# Nanobody mutations against a TIGR02444 family protein

Target, a TIGR02444 family protein: MSQHARLPLTLDQLWQFSLQYYSAREIKEACLHLQNHFHGNVNLLLMLKWLDEAKLTFAPQDWSKITQSLGNIESLLRDYRELRRKLKVHVSDSLYKETLHFELQLEKQQQTALVNCINSLTLTDCEHPHLVEQYCLQLGAERLVRIFIQPVSSQSHNL

Starting nanobody (VHH): QVQLQESGGGLVQAGGSLRLSCAASGYTYRPFEMGWYRQAPGKEREFVAAININGYTSYADSVKGRFTISRDNAKNTVYLQMNSLKPEDTAVYYCAADLIFHSDEVYWGQGTQVTVSS

Predicted starting complex, target first:
Amino acid sequence: MSQHARLPLTLDQLWQFSLQYYSAREIKEACLHLQNHFHGNVNLLLMLKWLDEAKLTFAPQDWSKITQSLGNIESLLRDYRELRRKLKVHVSDSLYKETLHFELQLEKQQQTALVNCINSLTLTDCEHPHLVEQYCLQLGAERLVRIFIQPVSSQSHNL
Amino acid sequence: QVQLQESGGGLVQAGGSLRLSCAASGYTYRPFEMGWYRQAPGKEREFVAAININGYTSYADSVKGRFTISRDNAKNTVYLQMNSLKPEDTAVYYCAADLIFHSDEVYWGQGTQVTVSS
């Protein structure tokens, strides 16, 4: 069986998939629940869902590479969010909105780190990947698995 | 300091139409997502429709095919065209804006009343 060399995942591909998948109300709510109650990384979940939909997987030992590649940026974003929430009652509305814009720049850097990390891995074809399920289980978020494992084409949302 | 200003609510007979508008002002950056929620007396606030920065839309099942959300990026305004209105659509409609991706911070308008008489 011949395999073609895979083209790299691009930031734009991840961003466009993220915007489409996250636009579904149930998905947005589940992602926020994962982030706020299970300390999940929404950008990582979106990347994993993209891989599941593309029928791609990576070796189990590569999970640590993903978490290591995000560790510093994830900690910085978490700490920044806490500072932003504390600042809300102490700064003007205009300045508070600037803190939100800076947070967006950190989010973009996180997506870039994910793309670079995934492109450094060996991805293999898999008819039924379960990367999103594995991630949810690692976080203790078993009750969210049902929402995220549904194929994108079966989701209830419009354009 | 008004940041989201709704308009277009009112009284209409069943089968009629209304168009809601929500203008975002005092915000330098384009919101990541804007949309509409509604709350009928004695009920929880529920999602109606949203449109994100790239134009992807989402609708509650109860309004699909009857309501259309759209936006004018030059004016930072979103519109909700509501057709084939039913008495069950009677509620206060709230504009909402998410300023950044997957934030827990949502800005709300003051709401506009929509009343659909049978």

The site was almost entirely helical. The nanobody's CDR2 lay near target L19 and S23, CDR1 reached target R25, K28 and K97, and CDR3 sat among target Y22, V42, L100 and E107. Residues are numbered sequentially along each chain, without an antibody scheme.

Every structure and binding effect here was computed rather than measured. Each trial added mutations to the template, meaning the best design up to that point.

## 1. Y29->G and H102->F

Computed binding went down sharply with Y29->G in CDR1 and H102->F in CDR3. Binder Y29 had rested on target H101, while binder H102 had hydrogen-bonded to target Q35 and E107. The mutant could not be placed reliably. Glycine lacks a ring and a phenylalanine side chain cannot make those bonds, so either mutation may have been responsible.

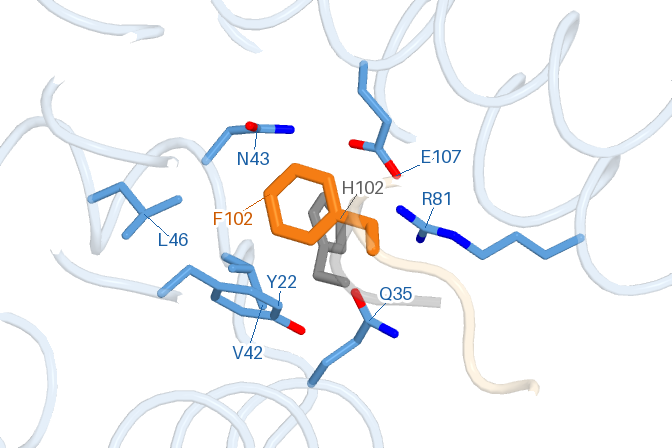
H102->F, with the old side chain in gray, the new one in orange, and target residues including Y22, Q35, V42 and E107 in blue. Throughout, dashed lines are the polar contacts of just the one model drawn; the description keeps to bonds found in a majority of the models.

## 2. F101->W and Y107->F

The CDR3 pair F101->W and Y107->F was predicted to be harmless, with no real gain, and the template stayed. Tryptophan kept the contacts of binder F101 with target W15, Y22 and L46 and added S18, L19 and E107. Binder F107 settled against target K97 and L100, which tyrosine had only grazed. The broader contact brought no evident benefit.

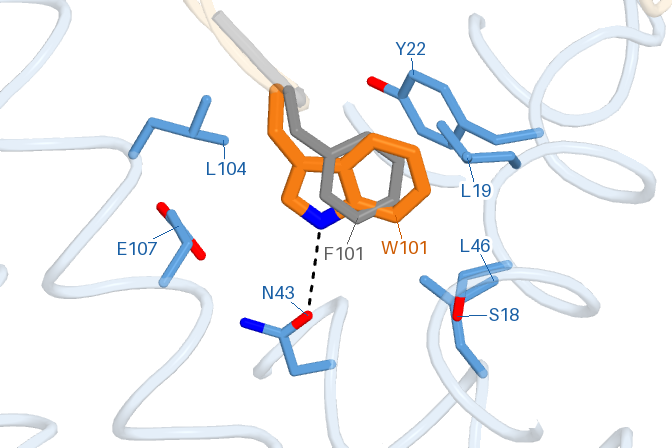
F101->W among target L19, Y22, L46 and E107.

## 3. N54->P and Y56->F

With N54->P and Y56->F in CDR2, the design ranked far lower. Both original residues had touched target L19, and binder N54 had hydrogen-bonded to target Q16. No dependable complex emerged. Proline restricts the backbone and may have distorted the loop, although this trial did not separate the mutations.

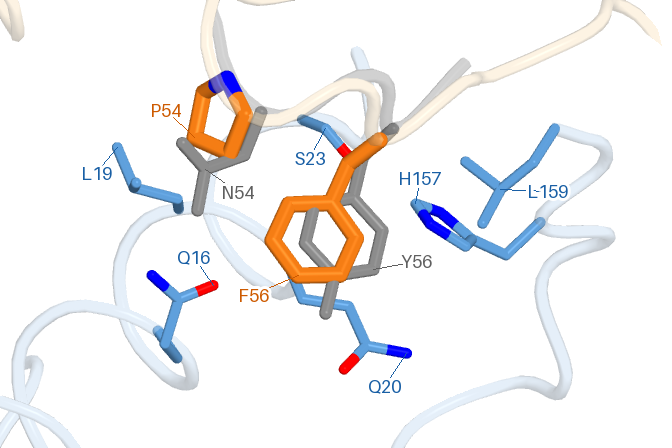
N54->P and Y56->F beside target Q16, L19, Q20 and S23.

## 4. F32->L and E33->I

Predicted affinity decreased greatly after F32->L and E33->I in CDR1. Binder F32 had lain against target W15 and L19, and binder E33 had formed salt bridges with target R25 and K28. The mutant's position was uncertain, but removing an acid beside these basic residues was plausibly costly, as was losing the ring.

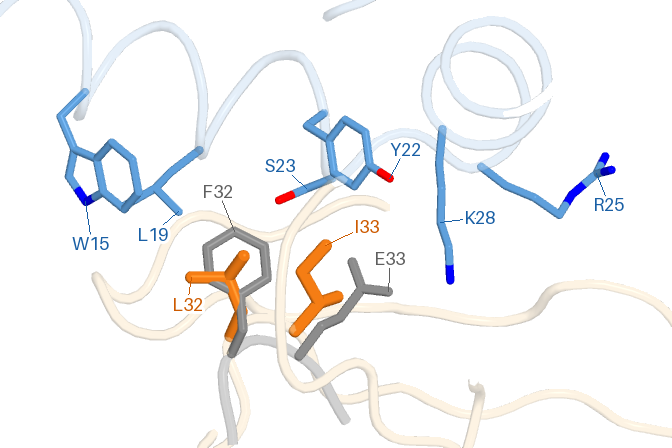
F32->L and E33->I with target W15, L19, R25 and K28.

## 5. F32->W and S58->M

Together, F32->W in CDR1 and S58->M in CDR2 were predicted to be very harmful. With no trustworthy model of the complex, the reasons are inferred. Tryptophan may have crowded target W15 and L19, and methionine could not replace the hydrogen bond from binder S58 to the backbone of target S23.

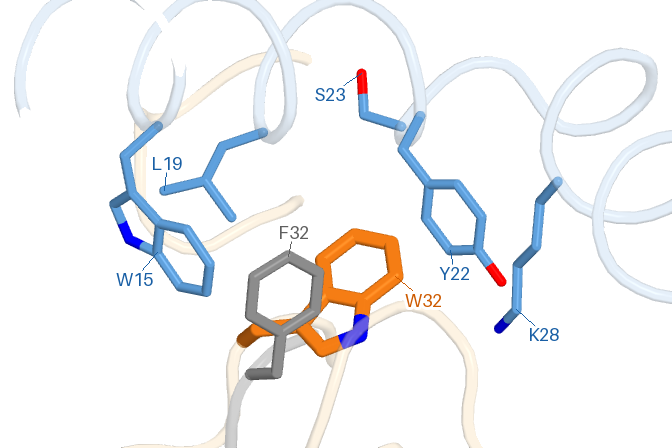
F32->W near target W15, L19 and Y22.

## 6. Y27->L, Y29->G, Y59->I and F101->Y

The design carrying Y27->L, Y29->G, Y59->I and F101->Y ranked lower. It lost the CDR1 rings that had met target K97 and H101, and gained a hydroxyl on the CDR3 ring that had sat among target W15, Y22 and L46. Binder Y59 in CDR2 had hardly reached the target. The binding arrangement was unresolved, and so was the cause.

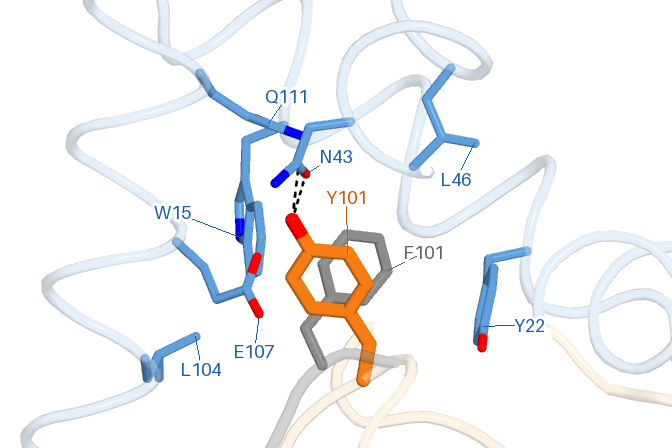
F101->Y amid target W15, Y22, N43 and L46.

## 7. S58->G and D104->E

S58->G in CDR2 and D104->E in CDR3 sent computed binding far down. Glycine removed the hydroxyl that had bonded to the backbone of target S23. Glutamate kept the charge that had paired binder D104 with target R84 and R85, but on a longer side chain. No reliable placement was found. As in trial 5, losing the serine may have mattered.

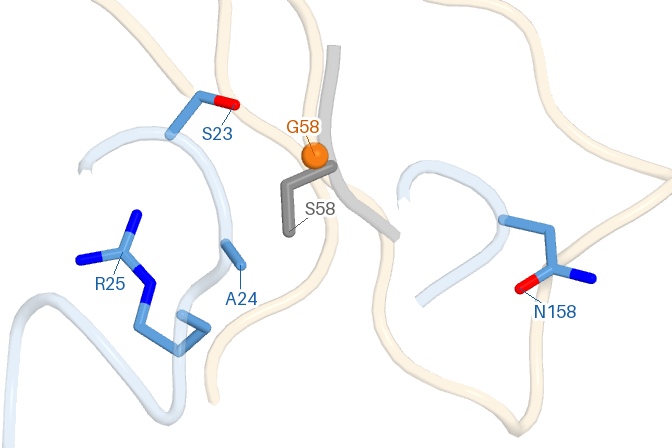
S58->G next to target S23, A24 and R25.

## 8. T57->S, L99->R, I100->V and D104->S

A large decrease in predicted affinity followed T57->S, L99->R, I100->V and D104->S. In CDR3, binder L99 had leaned on target K97 and L100, and binder I100 on target L100, E103 and L104. Binder D104 had made salt bridges, whereas binder T57 in CDR2 was peripheral. Arginine beside a target lysine and leucine seemed a poor match, though the model was too uncertain to confirm this.

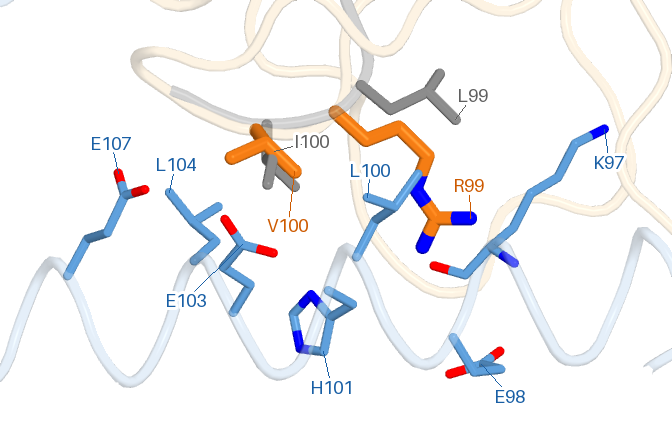
L99->R and I100->V along target K97, L100, E103 and L104.

## 9. Y29->F, N54->G, T57->A and H102->T

Computed binding went up strongly with Y29->F, N54->G, T57->A and H102->T, and this design became the template. Binder F29 kept target H101 and added K97. Binder T102 still touched target V42, hydrogen-bonded to target E107 and held target Q35 through its own backbone. It left target Y22, which gained contact with binder F32 and a hydrogen bond with the backbone of binder F101.

A smaller polar residue may have let CDR3 seat better, but no mutation was tested alone. Binder G54 and A57 only brushed the target, so the bond to target Q16 was dispensable here.

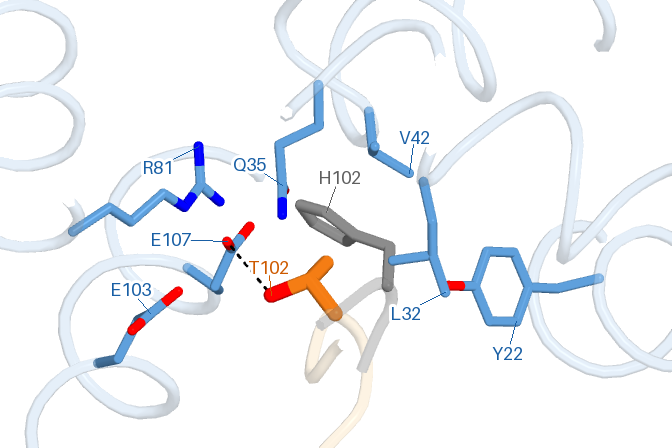
H102->T among target Y22, Q35, V42 and E107.

## 10. Y56->D and Y107->R

Adding Y56->D and Y107->R to the new template was predicted to be severely harmful. The ring of binder Y56 had covered target L19 and Q20, a job ill suited to a short, charged aspartate. Binder Y107 had only skirted target D93 and Y96, though arginine there may also have contributed. The mutant had no convincing bound position.

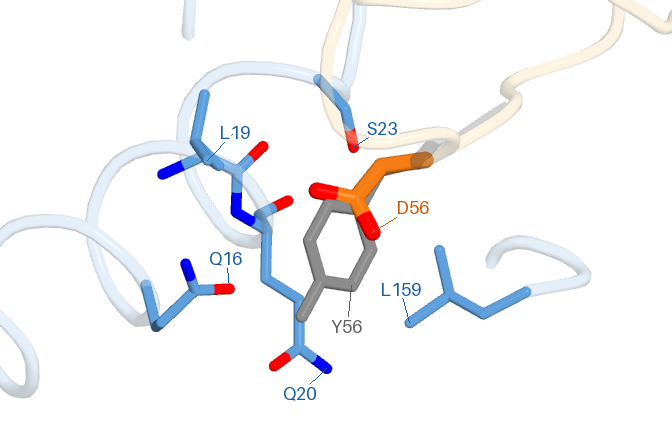
Y56->D overlaid on the template's pose, near target Q16, L19 and Q20.

## 11. Y56->N and S103->F

The combination of Y56->N and S103->F ranked much lower. Again the ring over target L19 and Q20 was gone, and the complex could not be modelled with confidence. Binder S103 in CDR3 had lacked a steady partner, but a bulky phenylalanine there may have disturbed the loop.

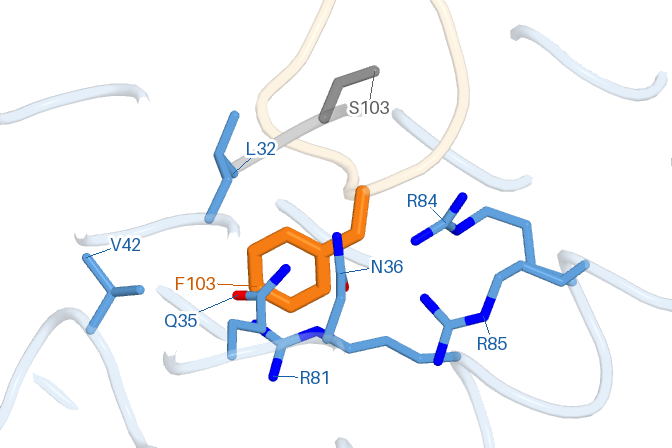
S103->F overlaid on the template's pose, near target L32, Q35, R81 and R84.

## 12. I100->T and D104->S

Predicted affinity increased with I100->T and D104->S in CDR3, and both were carried forward. Binder T100 stayed on target L100 with less contact at target E103. Binder D104 had already lost its salt bridges in the template, so serine probably sacrificed little. Nearby, binder T102 gained hydrogen bonds to target Q35 and E107, and binder S103 to target R81, while binder E105 eased off target Y96. The benefit may have come from this resettling of the loop.

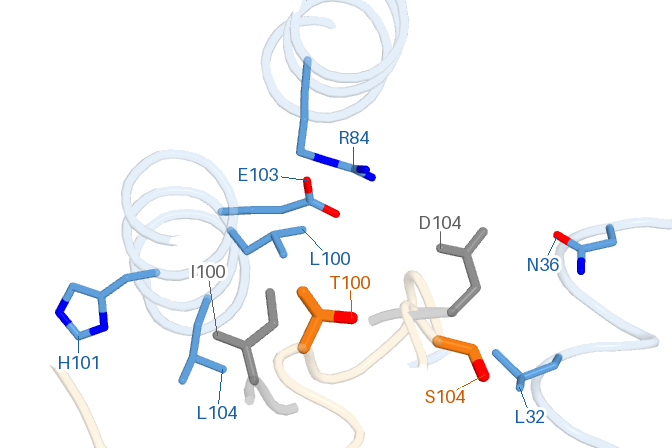
I100->T and D104->S with target L32, N36, L100 and E103.

## 13. F29->Y and T102->G

With F29->Y and T102->G, computed binding went down. Binder Y29 retained target H101 but lost K97. Glycine kept only a backbone bond to target Q35, giving up threonine's side-chain bonds to target Q35, R81 and E107 and its fit against target V42. Binder S103 also lost its bonds to target R81 and R84. This thinner polar network was a likely contributor.

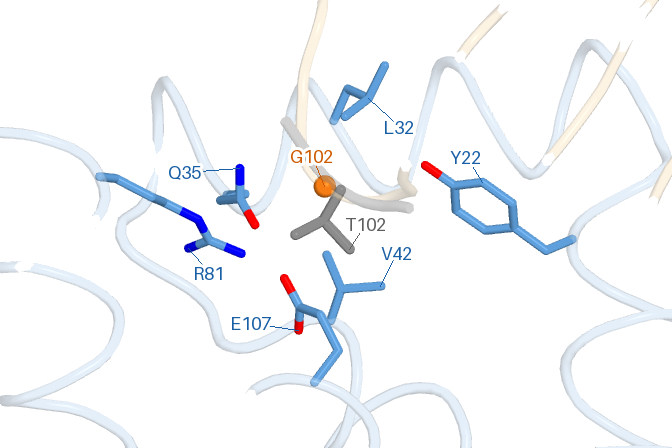
T102->G facing target Q35, V42, R81 and E107.

## 14. T102->S and Y107->I

T102->S with Y107->I was predicted to be harmful. Serine preserved threonine's hydrogen bonds but not its packing against target V42 and E107, suggesting that the methyl group mattered. Isoleucine still met target K97, yet it could not be ruled out. Elsewhere, binder F29 lost target K97, and binder S103 lost target R81 and R84.

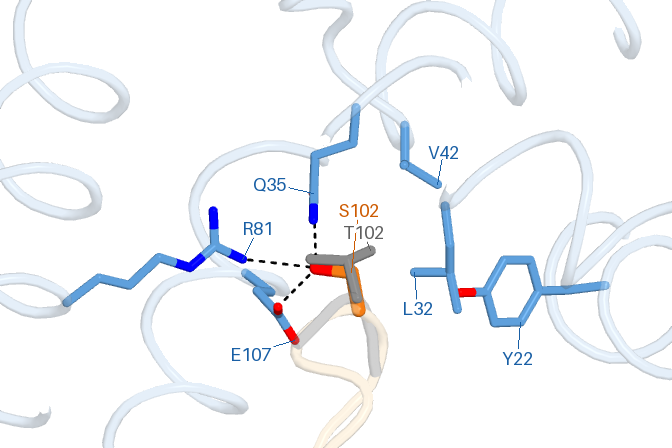
T102->S beside target Q35, V42, R81 and E107.

## 15. Y56->F and F101->L

The design with Y56->F and F101->L ranked higher and became the template. Binder F56 covered target L19 and Q20 as tyrosine had, so the hydroxyl appeared unnecessary and proline looked the likelier problem in trial 3. Binder L101 gave up target W15 and L46, kept Y22 and E107, and added a backbone bond to the latter. Binder V2, F32 and N52 gained contacts with target S94, L104 and L19, respectively, although binder T102 stopped packing against target E107. The smaller leucine may have allowed a closer overall fit.

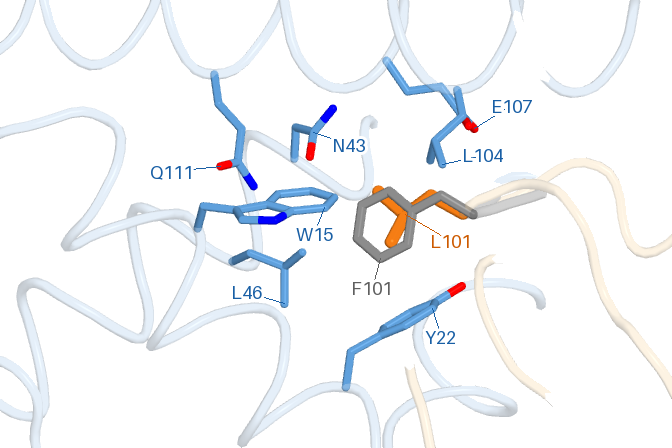
F101->L among target W15, Y22, L46 and E107.

## The final design and what the predictions favor

The design from trial 15 was the best overall and ranked far higher than the start. It carried Y29->F, N54->G, Y56->F, T57->A, I100->T, F101->L, H102->T and D104->S.

Final nanobody: QVQLQESGGGLVQAGGSLRLSCAASGYTFRPFEMGWYRQAPGKEREFVAAINIGGFASYADSVKGRFTISRDNAKNTVYLQMNSLKPEDTAVYYCAADLTLTSSEVYWGQGTQVTVSS

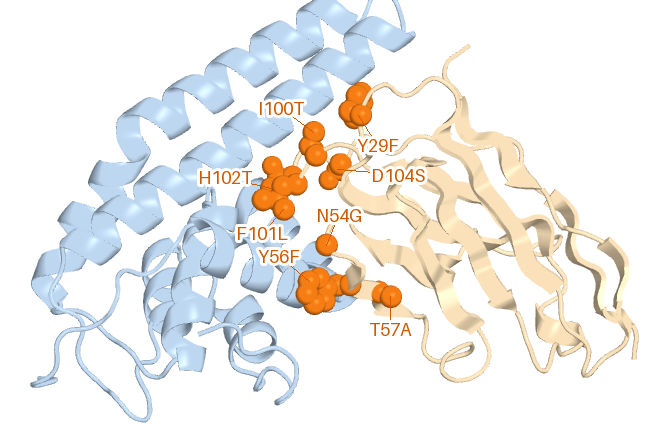
The whole final complex, with the target pale blue, the binder pale orange and the side chains that differ from the start as orange spheres.

Because mutations always came in groups, preferences at single positions remain inferences. In CDR3, the predictions favor threonine at binder position 102, which bonded to target Q35, R81 and E107 while touching L32 and V42. They also favor modest side chains around it, namely binder T100, L101 and S104, with L99 retained against target K97 and L100.

Elsewhere, they favor aromatic rings at binder 27 and 29 along the target's K97 helix, at binder 32 against target W15 and L19, and at binder 56 over target L19 and Q20. The best designs kept the acidic binder residues E33 and D98 opposite the basic patch of target R25 and K28, and binder S58 bonded to the backbone of target S23.

On the binder, the predictions argue against glycine at 29, proline at 54, small polar residues at 56, arginine at 99, and phenylalanine, glycine or serine at 102. Every design that replaced binder F32, E33 or S58 also ranked far lower.